# Mutating a minibinder against a bacterial KfrA domain

The target is a bacterial KfrA N-terminal DNA-binding domain-containing protein.

Target sequence: MGRNAAHRKAKRLPVSNRKEKLHALMRGMIERSFPGKHGLAAAEVESWISGKEVQLEQADKGAFSRKFHGSRDWSFLDVLAMQSLAGSTRITDAFEDEVEASPADTLSTLQHASHLLKESGEAVNALMSLESGDGDISETRAELIEAREAVEMALASLNAKAPSPAPVAPMQRRAG

Starting binder: MSSRRSRREERRRERRELREMIEEYIKDLKEFDKMMKKNGLDDKSISSLIRILIIALKKMIPHF

A model of the two together, with the target as the first chain:
Amino acid sequence: MGRNAAHRKAKRLPVSNRKEKLHALMRGMIERSFPGKHGLAAAEVESWISGKEVQLEQADKGAFSRKFHGSRDWSFLDVLAMQSLAGSTRITDAFEDEVEASPADTLSTLQHASHLLKESGEAVNALMSLESGDGDISETRAELIEAREAVEMALASLNAKAPSPAPVAPMQRRAG
Amino acid sequence: MSSRRSRREERRRERRELREMIEEYIKDLKEFDKMMKKNGLDDKSISSLIRILIIALKKMIPHF
């Protein structure tokens, strides 16, 4: 019971955890739709938002890159644009669960690890099938995207559970 | 024009993309293993499975 009480106190997740979740989902969607072509993704997103054709040279690739790497937040319109370009509602679906009054933590850290290992096994199986000539490249790619999303979600879970450095005085003066 | 040629070219592009995805996934698995240890969740079984997965993934890269 005391551990449950401490867990419930930590139930207020850091804001960065939800930001990390959004960034993980946006990265996955961008990589799936524009692999290796983030400049083109920037132009397509800007075009969708503005309603005007934005060419690759005109796109603000720096701002897009900062959002992609997590140093800037995605706007709501960025999310809508990417979902429209990808034909998917995966991002808004993932956040719908956060609106529901259900147990806030959907998976424990060990459940995240178990899920990650399961998805990894499926990805390896798909790769082995592809190598032997029995596989499907599109299915293998989809399994890899799912596996990577699973590991990013597992990492986000660990960041949410990591204790604040407050128990160790700020600006620790250990040698180093 | 040929649907056979178009499918073959698409497969080559997808295979190259898969190789890149595998490499990024390996980096994420290593990061997860590190973070598990930092959080006191140093489970030998999970760590061993992650390392076996990384070995398997690395062996797949040359085939793509």
């Amino acid at each position: 019971m005391g551990r449950n009480a401490a867990h419930r106190k930590a139930k207020r997740l850091p804001v960065s955890n939800r930001k990390e979740k959004l960034h993980a989902l946006m990265r996955g969607m961008i990589e799936r739709s524009f692999p290796g072509k983030h400049g083109l993704a920037a132009a397509e997103v800007e075009s969708w938002i503005s309603g005007k054709e934005v060419q690759l040279e005109q796109a603000d690739k720096g701002a897009f890159s900062r959002k992609f790497h997590g140093s800037r937040d995605w706007s709501f319109l960025d999310v809508l644009a990417m979902q429209s370009l990808a034909g998917s509602t995966r991002i808004t679906d993932a956040f719908e669960d956060e609106v529901e009054a259900s147990p806030a933590d959907t998976l424990s850290t060990l459940q995240h690890a178990s899920h990650l290992l399961k998805e990894s096994g499926e990805a390896v199986n798909a790769l082995m099938s592809l190598e032997s000539g029995d596989g499907d490249i599109s299915e293998t790619r989809a399994e890899l995207i799912e596996a990577r999303e699973a590991v990013e979600m597992a990492l986000a879970s660990l960041n949410a559970k990591a204790p604040s450095p407050a128990p160790v005085a700020p600006m620790q003066r250990r040698a180093g | 024009m040929s649907s056979r040629r178009s499918r073959r070219e698409e497969r080559r592009r997808e295979r190259r993309e898969l190789r890149e995805m595998i490499e990024e996934y390996i980096k994420d698995l290593k990061e997860f293993d590190k973070m598990m240890k930092k959080n006191g969740l140093d489970d030998k079984s999970i760590s061993s499975l992650i390392r076996i997965l990384i070995i398997a993934l690395k062996k797949m890269i040359p085939h793509f």

All structures and binding outcomes here are computational predictions rather than measurements, and only experiments could confirm them.

## Round 1: R to I at position 11, L to I at position 57

The binder's R11, in the first helix, has no lasting hold on the target, while L57, in the second, rests against target V124. With isoleucine at both, the design ranks about the same, and the starting sequence remains the incumbent. I11 stays uninvolved and I57 still meets V124, which seems to accept either hydrophobic isomer.

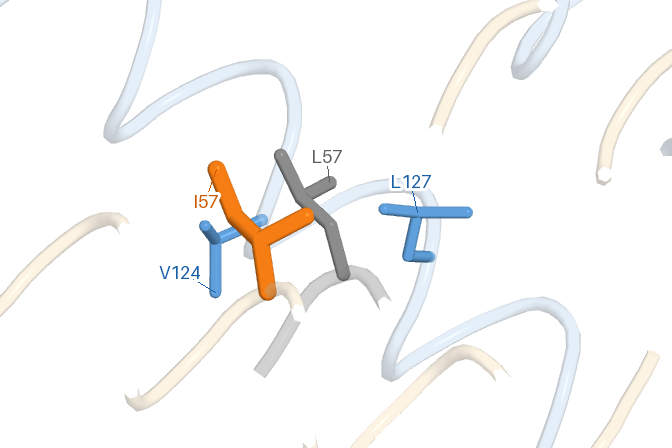
L to I at position 57 near target V124 and L127, with the old side chain gray, the new one orange and target residues blue. Only one of the repeated predictions is pictured each time, with dashes for its possible hydrogen bonds; the text goes by what most predictions agree on, which may be fewer bonds.

## Round 2: Y to W at position 25, F to V at position 32, L to W at position 53

Binder Y25 lies among target L116, S120, A147, R148 and V151 and hydrogen-bonds to S120. Further along the same helix, F32 covers target A113, L116, A154, L155 and L158, and binder L53 touches S120. The variant comes out far behind in the prediction and cannot be placed reliably. Two tryptophans may crowd the area around S120 while valine underfills the patch F32 occupied.

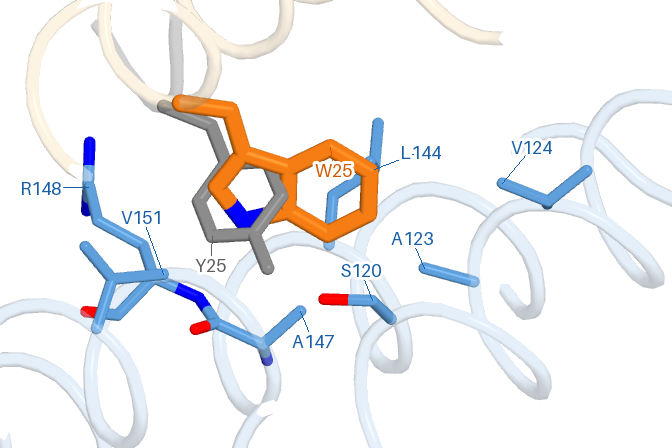
Y to W at position 25, with target S120, A147, R148 and V151.

## Round 3: M to L at position 21, L to S at position 41

Binder M21 contacts target R141 and L144, and L41, in the loop between the binder's helices, contacts T109. The prediction hardly moves, so the incumbent stands. L21 keeps only R141, and S41 still reaches T109, suggesting that the loop does not need a large hydrophobic side chain here.

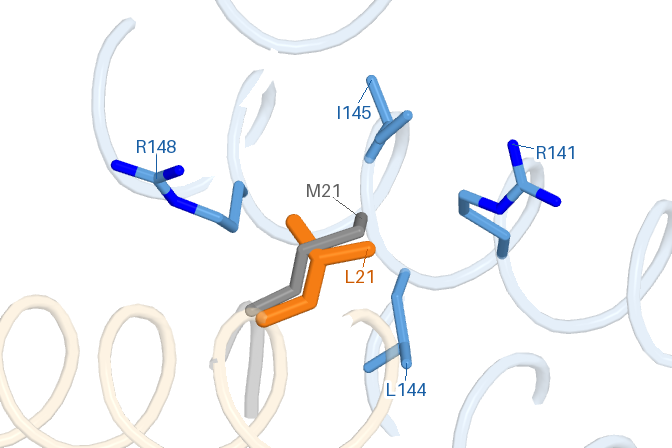
M to L at position 21, beside target R141 and L144.

## Round 4: Y to T at position 25, E to V at position 31

These mutations remove the binder's ring between target S120 and V151, and a glutamate that leans on target L155. The design is predicted to bind worse, and its position on the target is uncertain. Threonine and valine are both short and β-branched, so they may fill less space and weaken the first helix.

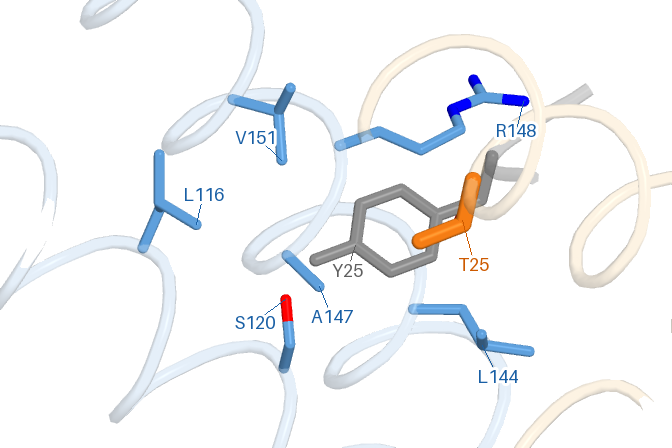
Y to T at position 25, among target L116, S120, A147 and V151.

## Round 5: Y to R at position 25, M to H at position 35

Arginine replaces the binder tyrosine bonded to target S120, and histidine replaces a methionine lying against target L158. By the model, this variant is much less likely to bind, and no dependable arrangement emerges. A positive charge in largely nonpolar surroundings, close to target R148, is a plausible cause, though H35 may contribute.

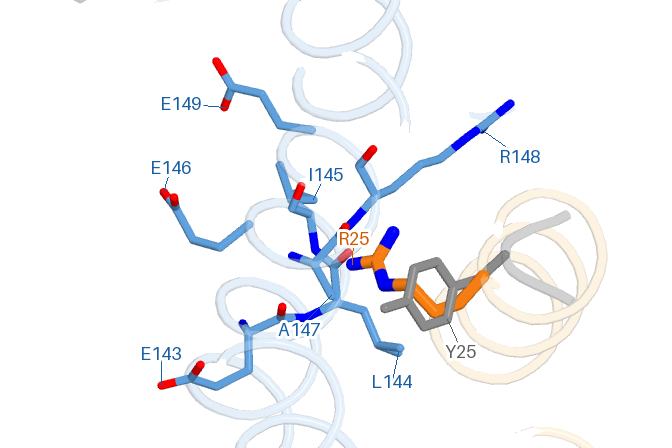
Y to R at position 25, overlaid on the earlier design's pose near target A147 and R148.

## Round 6: Y to W at position 25, E to K at position 31, M to G at position 60

Besides Y25 by target S120 and E31 by target L155, this round alters binder M60, which spans target L127 and M128. The result ranks worse, with no trustworthy binding geometry. Glycine gives up a hydrophobic side chain and favors helices poorly, but the bulk of W25 or the charge reversal could also be responsible.

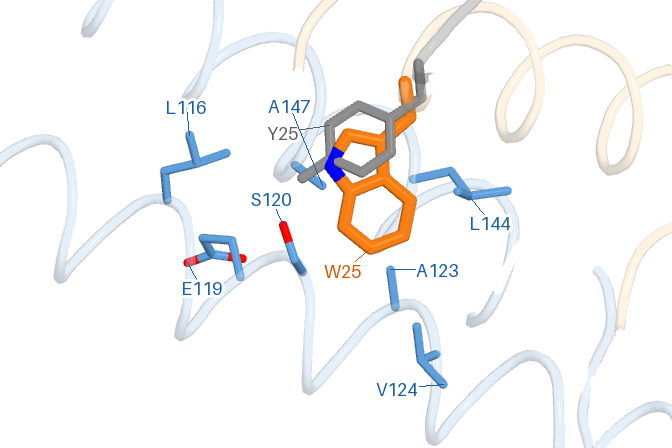
Y to W at position 25, overlaid on the earlier design's pose near target L116, S120 and A147.

## Round 7: D to Q at position 28, L to E at position 29, M to L at position 60

Binder D28 forms a salt bridge with target R148 and touches V151, but sits near the like-charged E152. Binder L29 meets target L116, and M60 meets L127 and M128. The modelled interface deteriorates sharply, leaving the docking unresolved. Placing a carboxylate against L116 looks the costliest change, although nothing isolates it.

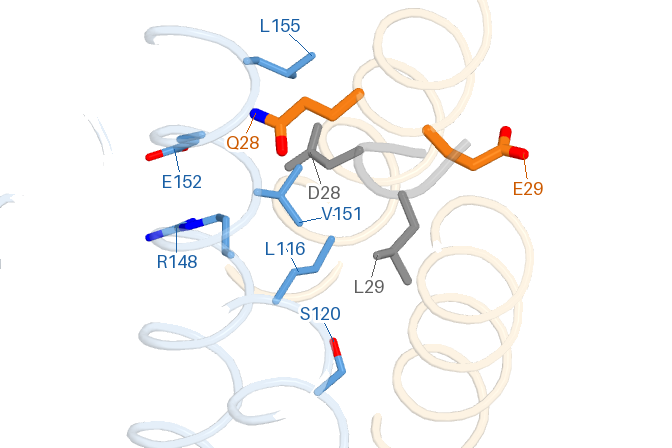
D to Q at position 28 and L to E at position 29, with target L116, R148, V151 and E152.

## Round 8: D to L at position 28, N to H at position 39

Leucine replaces the binder aspartate between target R148 and E152, and histidine replaces an asparagine touching target L158. The modelled interface improves greatly, and this design becomes the incumbent.

L28 nestles against target R148, V151 and E152, while H39 hydrogen-bonds to the backbone of L158 and reaches K161. Binder Y25 and L29 both lose contact with target L116. Nonpolar contact and relief from charge repulsion may outweigh the lost salt bridge, though the new hydrogen bond could share the credit.

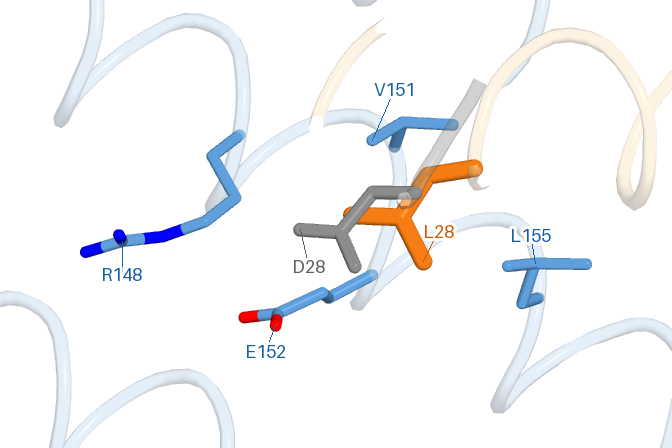
D to L at position 28, facing target R148, V151, E152 and L155.

## Round 9: E to V at position 24, F to Y at position 32, K to E at position 38

In the incumbent, binder E24 pairs with target R27 and R148 but lies near E152. Binder F32 covers target A113, L116, V151, A154, L155 and L158, while K38 makes no persistent contact. The variant is predicted to bind better, and all three mutations are carried forward.

V24 lies against R148, Y32 keeps the phenylalanine's partners except A113, and E38 remains free. Removing another acid near E152 may help, but the contacts do not single out a cause.

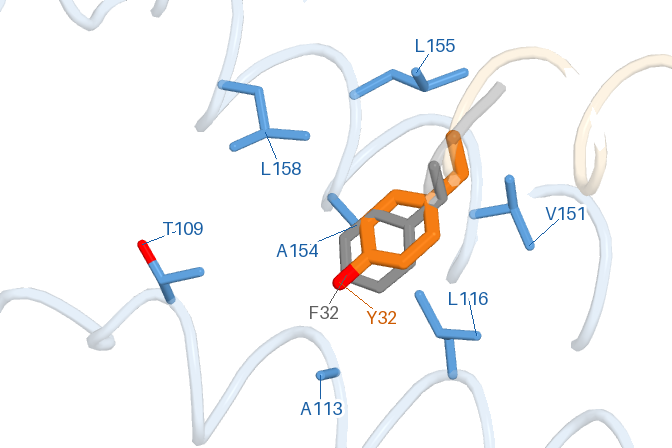
F to Y at position 32, over target L116, A154, L155 and L158.

## Round 10: L to Y at position 18, L to S at position 53

Binder L18 touches target I137 and R141, and binder L53 touches S120. This pair ranks far worse than the incumbent, and the model finds no convincing placement. Tyrosine may be too large for its site, or serine too small and polar to seal the middle of the interface.

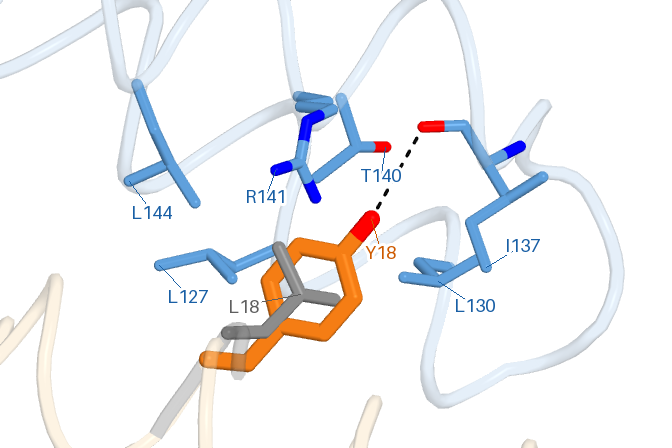
L to Y at position 18, near target I137, T140 and R141.

## Round 11: L to M at position 18, E to Y at position 31

The binder leucine beside target I137 and R141 becomes methionine, and the glutamate on target L155 becomes tyrosine. The design comes out behind in the prediction. M18 additionally reaches target L127, T140 and L144, and Y31 keeps L155, but binder V24 loses R148 and L28 loses V151. Gains at one end of the helix may come at the expense of its middle.

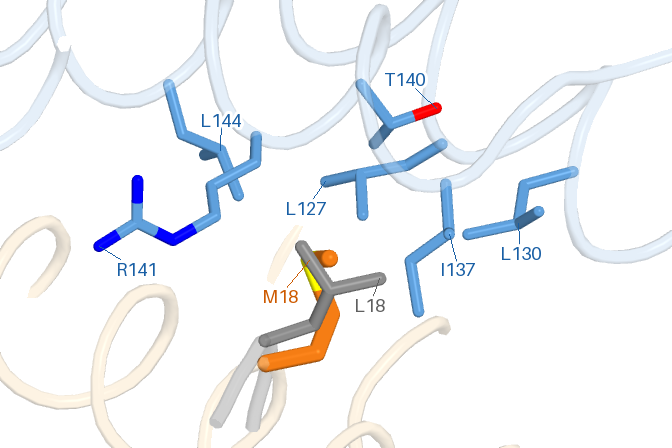
L to M at position 18, among target L127, I137, T140, R141 and L144.

## Round 12: L to I at position 18, M to I at position 21

Isoleucine replaces both binder L18, next to target I137 and R141, and M21, which stretches across R141, L144 and I145. The variant is less likely to bind, by the model. I18 adds T140 and L144, but I21 retains only L144, and binder V24 and L57 lose their target partners. Stiff β-branched side chains may seat this helix less well.

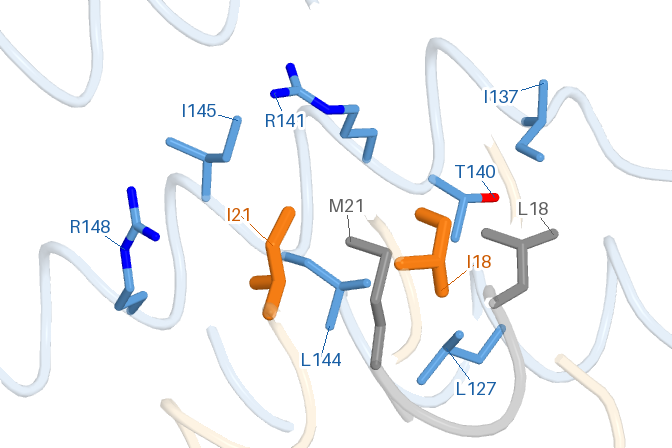
L to I at position 18 and M to I at position 21, with target I137, R141, L144 and I145.

## Round 13: Y to L at position 25, L to R at position 49

Binder Y25 still hydrogen-bonds to target S120 and contacts A147, R148 and V151, while L49 rests on target L117. The design ranks better and takes over as the incumbent.

L25 touches only A147, and R49 keeps L117, presumably through its aliphatic stem. Elsewhere, binder R15 gains a salt bridge to target E131, L29 reaches V151 and L53 reaches L117, while L28 leaves R148. The tyrosine's hydrogen bond therefore looks dispensable. Leucine may let the helices settle in a way that bulky tryptophan, short threonine and charged arginine do not, although none was tried alone.

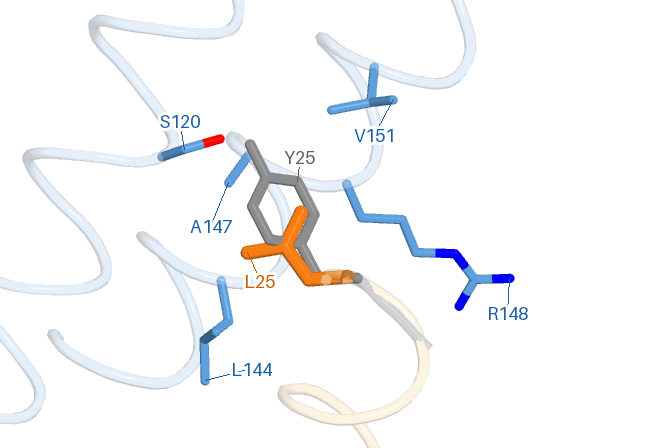
Y to L at position 25 near target S120, A147 and V151, with the old binder overlaid on the new pose.

## Round 14: H to E at position 39, S to W at position 45, L to F at position 53

Binder H39 bonds to the backbone of target L158, S45 has no regular partner, and L53 contacts target L117 and S120. Predicted binding is essentially unchanged, and the incumbent is kept. E39 only grazes target K161, W45 stays unengaged, and F53 adds G121 to the leucine's contacts. Losing the histidine's bond without an evident penalty hints that L28 matters more in round 8, unless F53 compensates here.

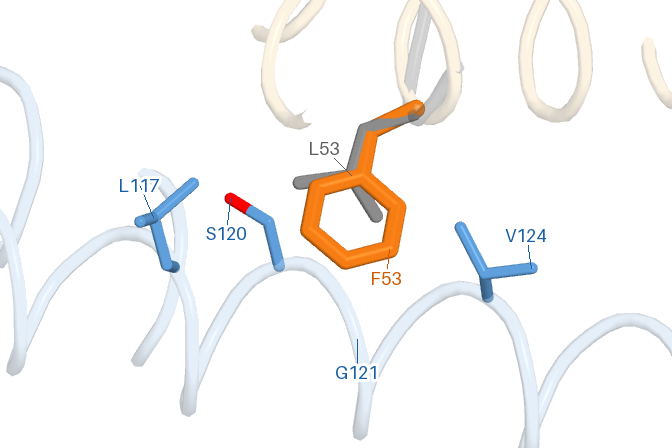
L to F at position 53 near target L117, S120 and G121, with the old binder overlaid on the new pose.

## Round 15: I to L at position 46, L to F at position 57

On the binder's second helix, I46 meets target A113 and L57 meets V124. The variant ranks level with the incumbent and is not adopted. L46 adds target L117, and F57 spreads over S120, A123, V124 and L127. These positions seem to tolerate varied hydrophobic shapes, and the contacts do not explain why broader coverage brings no gain.

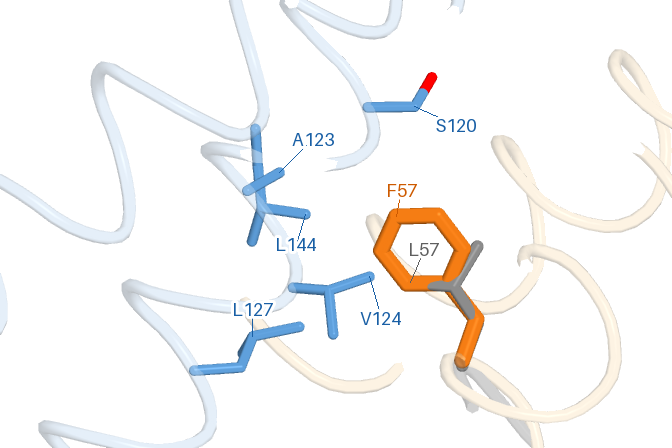
L to F at position 57 near target S120, A123, V124 and L127, with the old binder overlaid on the new pose.

## Round 16: I to A at position 22, H to L at position 63

Binder I22 sits against target L127 and L144, and H63 against E131. The prediction shows no real difference, so neither mutation is retained. A22 just brushes those leucines, L63 keeps E131, and binder R15 loses its salt bridge. Binder L18 now reaches L144, perhaps making up for the smaller side chain.

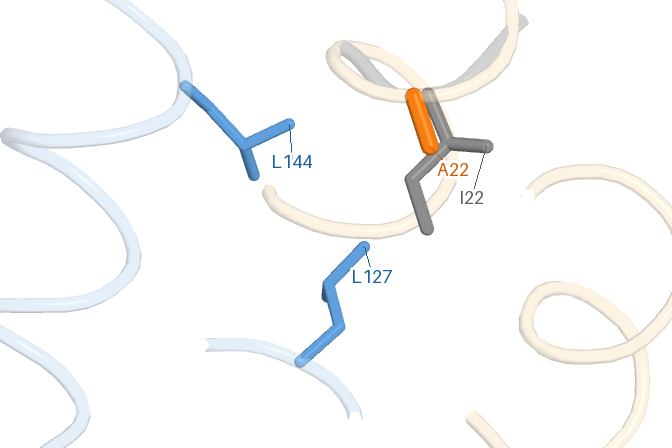
I to A at position 22 beside target L127 and L144, with the old binder overlaid on the new pose.

## Round 17: R to Y at position 15, I to W at position 22, F to Y at position 64

Binder R15 pairs with target E131, I22 contacts L127 and L144, and the terminal F64 lies on L127 and L130. The modelled interface deteriorates, and the incumbent stays. Y15 contacts target L130 and I137, W22 keeps only L127, and Y64 leaves its leucines to skim E131. Since round 16 loses the same salt bridge without evident cost, crowding by W22 or displacement of the terminal ring seems the likelier cause.

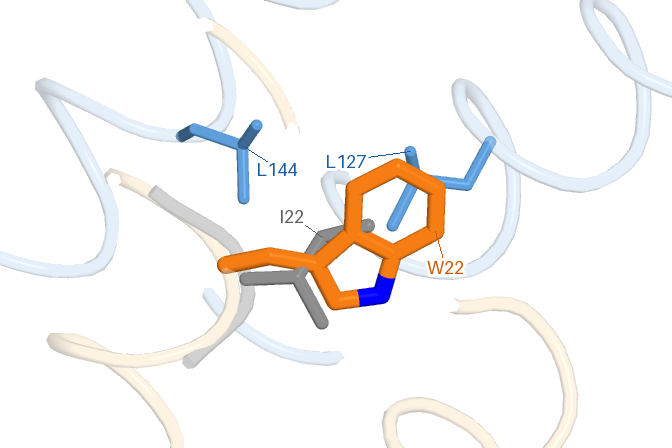
I to W at position 22 beside target L127 and L144, with the old binder overlaid on the new pose.

## The resulting design

The best design comes from round 13 and carries V24, L25, L28, Y32, E38, H39 and R49. It ranks far better than the start, and its interface is predicted with confidence.

Final binder: MSSRRSRREERRRERRELREMIEVLIKLLKEYDKMMKEHGLDDKSISSRIRILIIALKKMIPHF

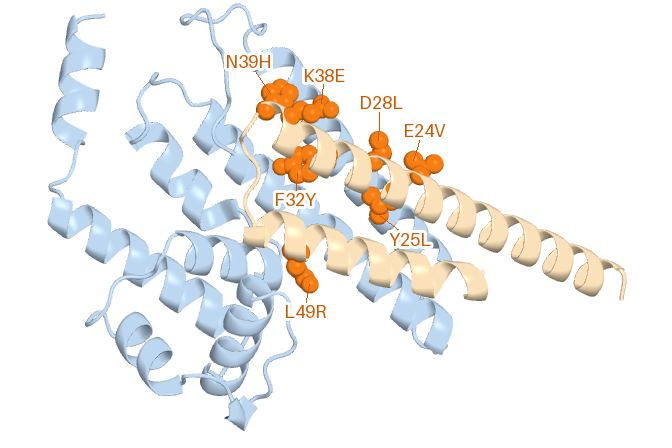
The whole final complex, with the target pale blue, the binder pale orange and side chains that differ from the start as orange spheres.

## What the target asks of a binder

The predictions favor a mostly nonpolar face laid along two target helices. At its center, they favor medium aliphatic side chains at binder positions 24, 25, 28 and 29, facing target A147, R148 and V151, over acids near target E152. An aromatic ring at position 32, together with M35 and M36, covers the patch around target L116, L155 and L158. Binder L18 and M21 suit the stretch from target I137 to I145, with E17 and R15 forming peripheral salt bridges to R141 and E131.

Along the second helix, the model accepts several hydrophobic shapes at positions 46, 53 and 57, facing target A113, L117 and V124, while binder M60 and F64 cover target L127.

Because mutations always come in groups, the warnings are tentative. The predictions disfavor designs with tryptophan at position 22, 25 or 53, a charge at 25 or 29, a shrunken side chain at 32, 53 or 60, or the tested replacements for L18 and E31. Wider contact alone does not reliably make a design rank better.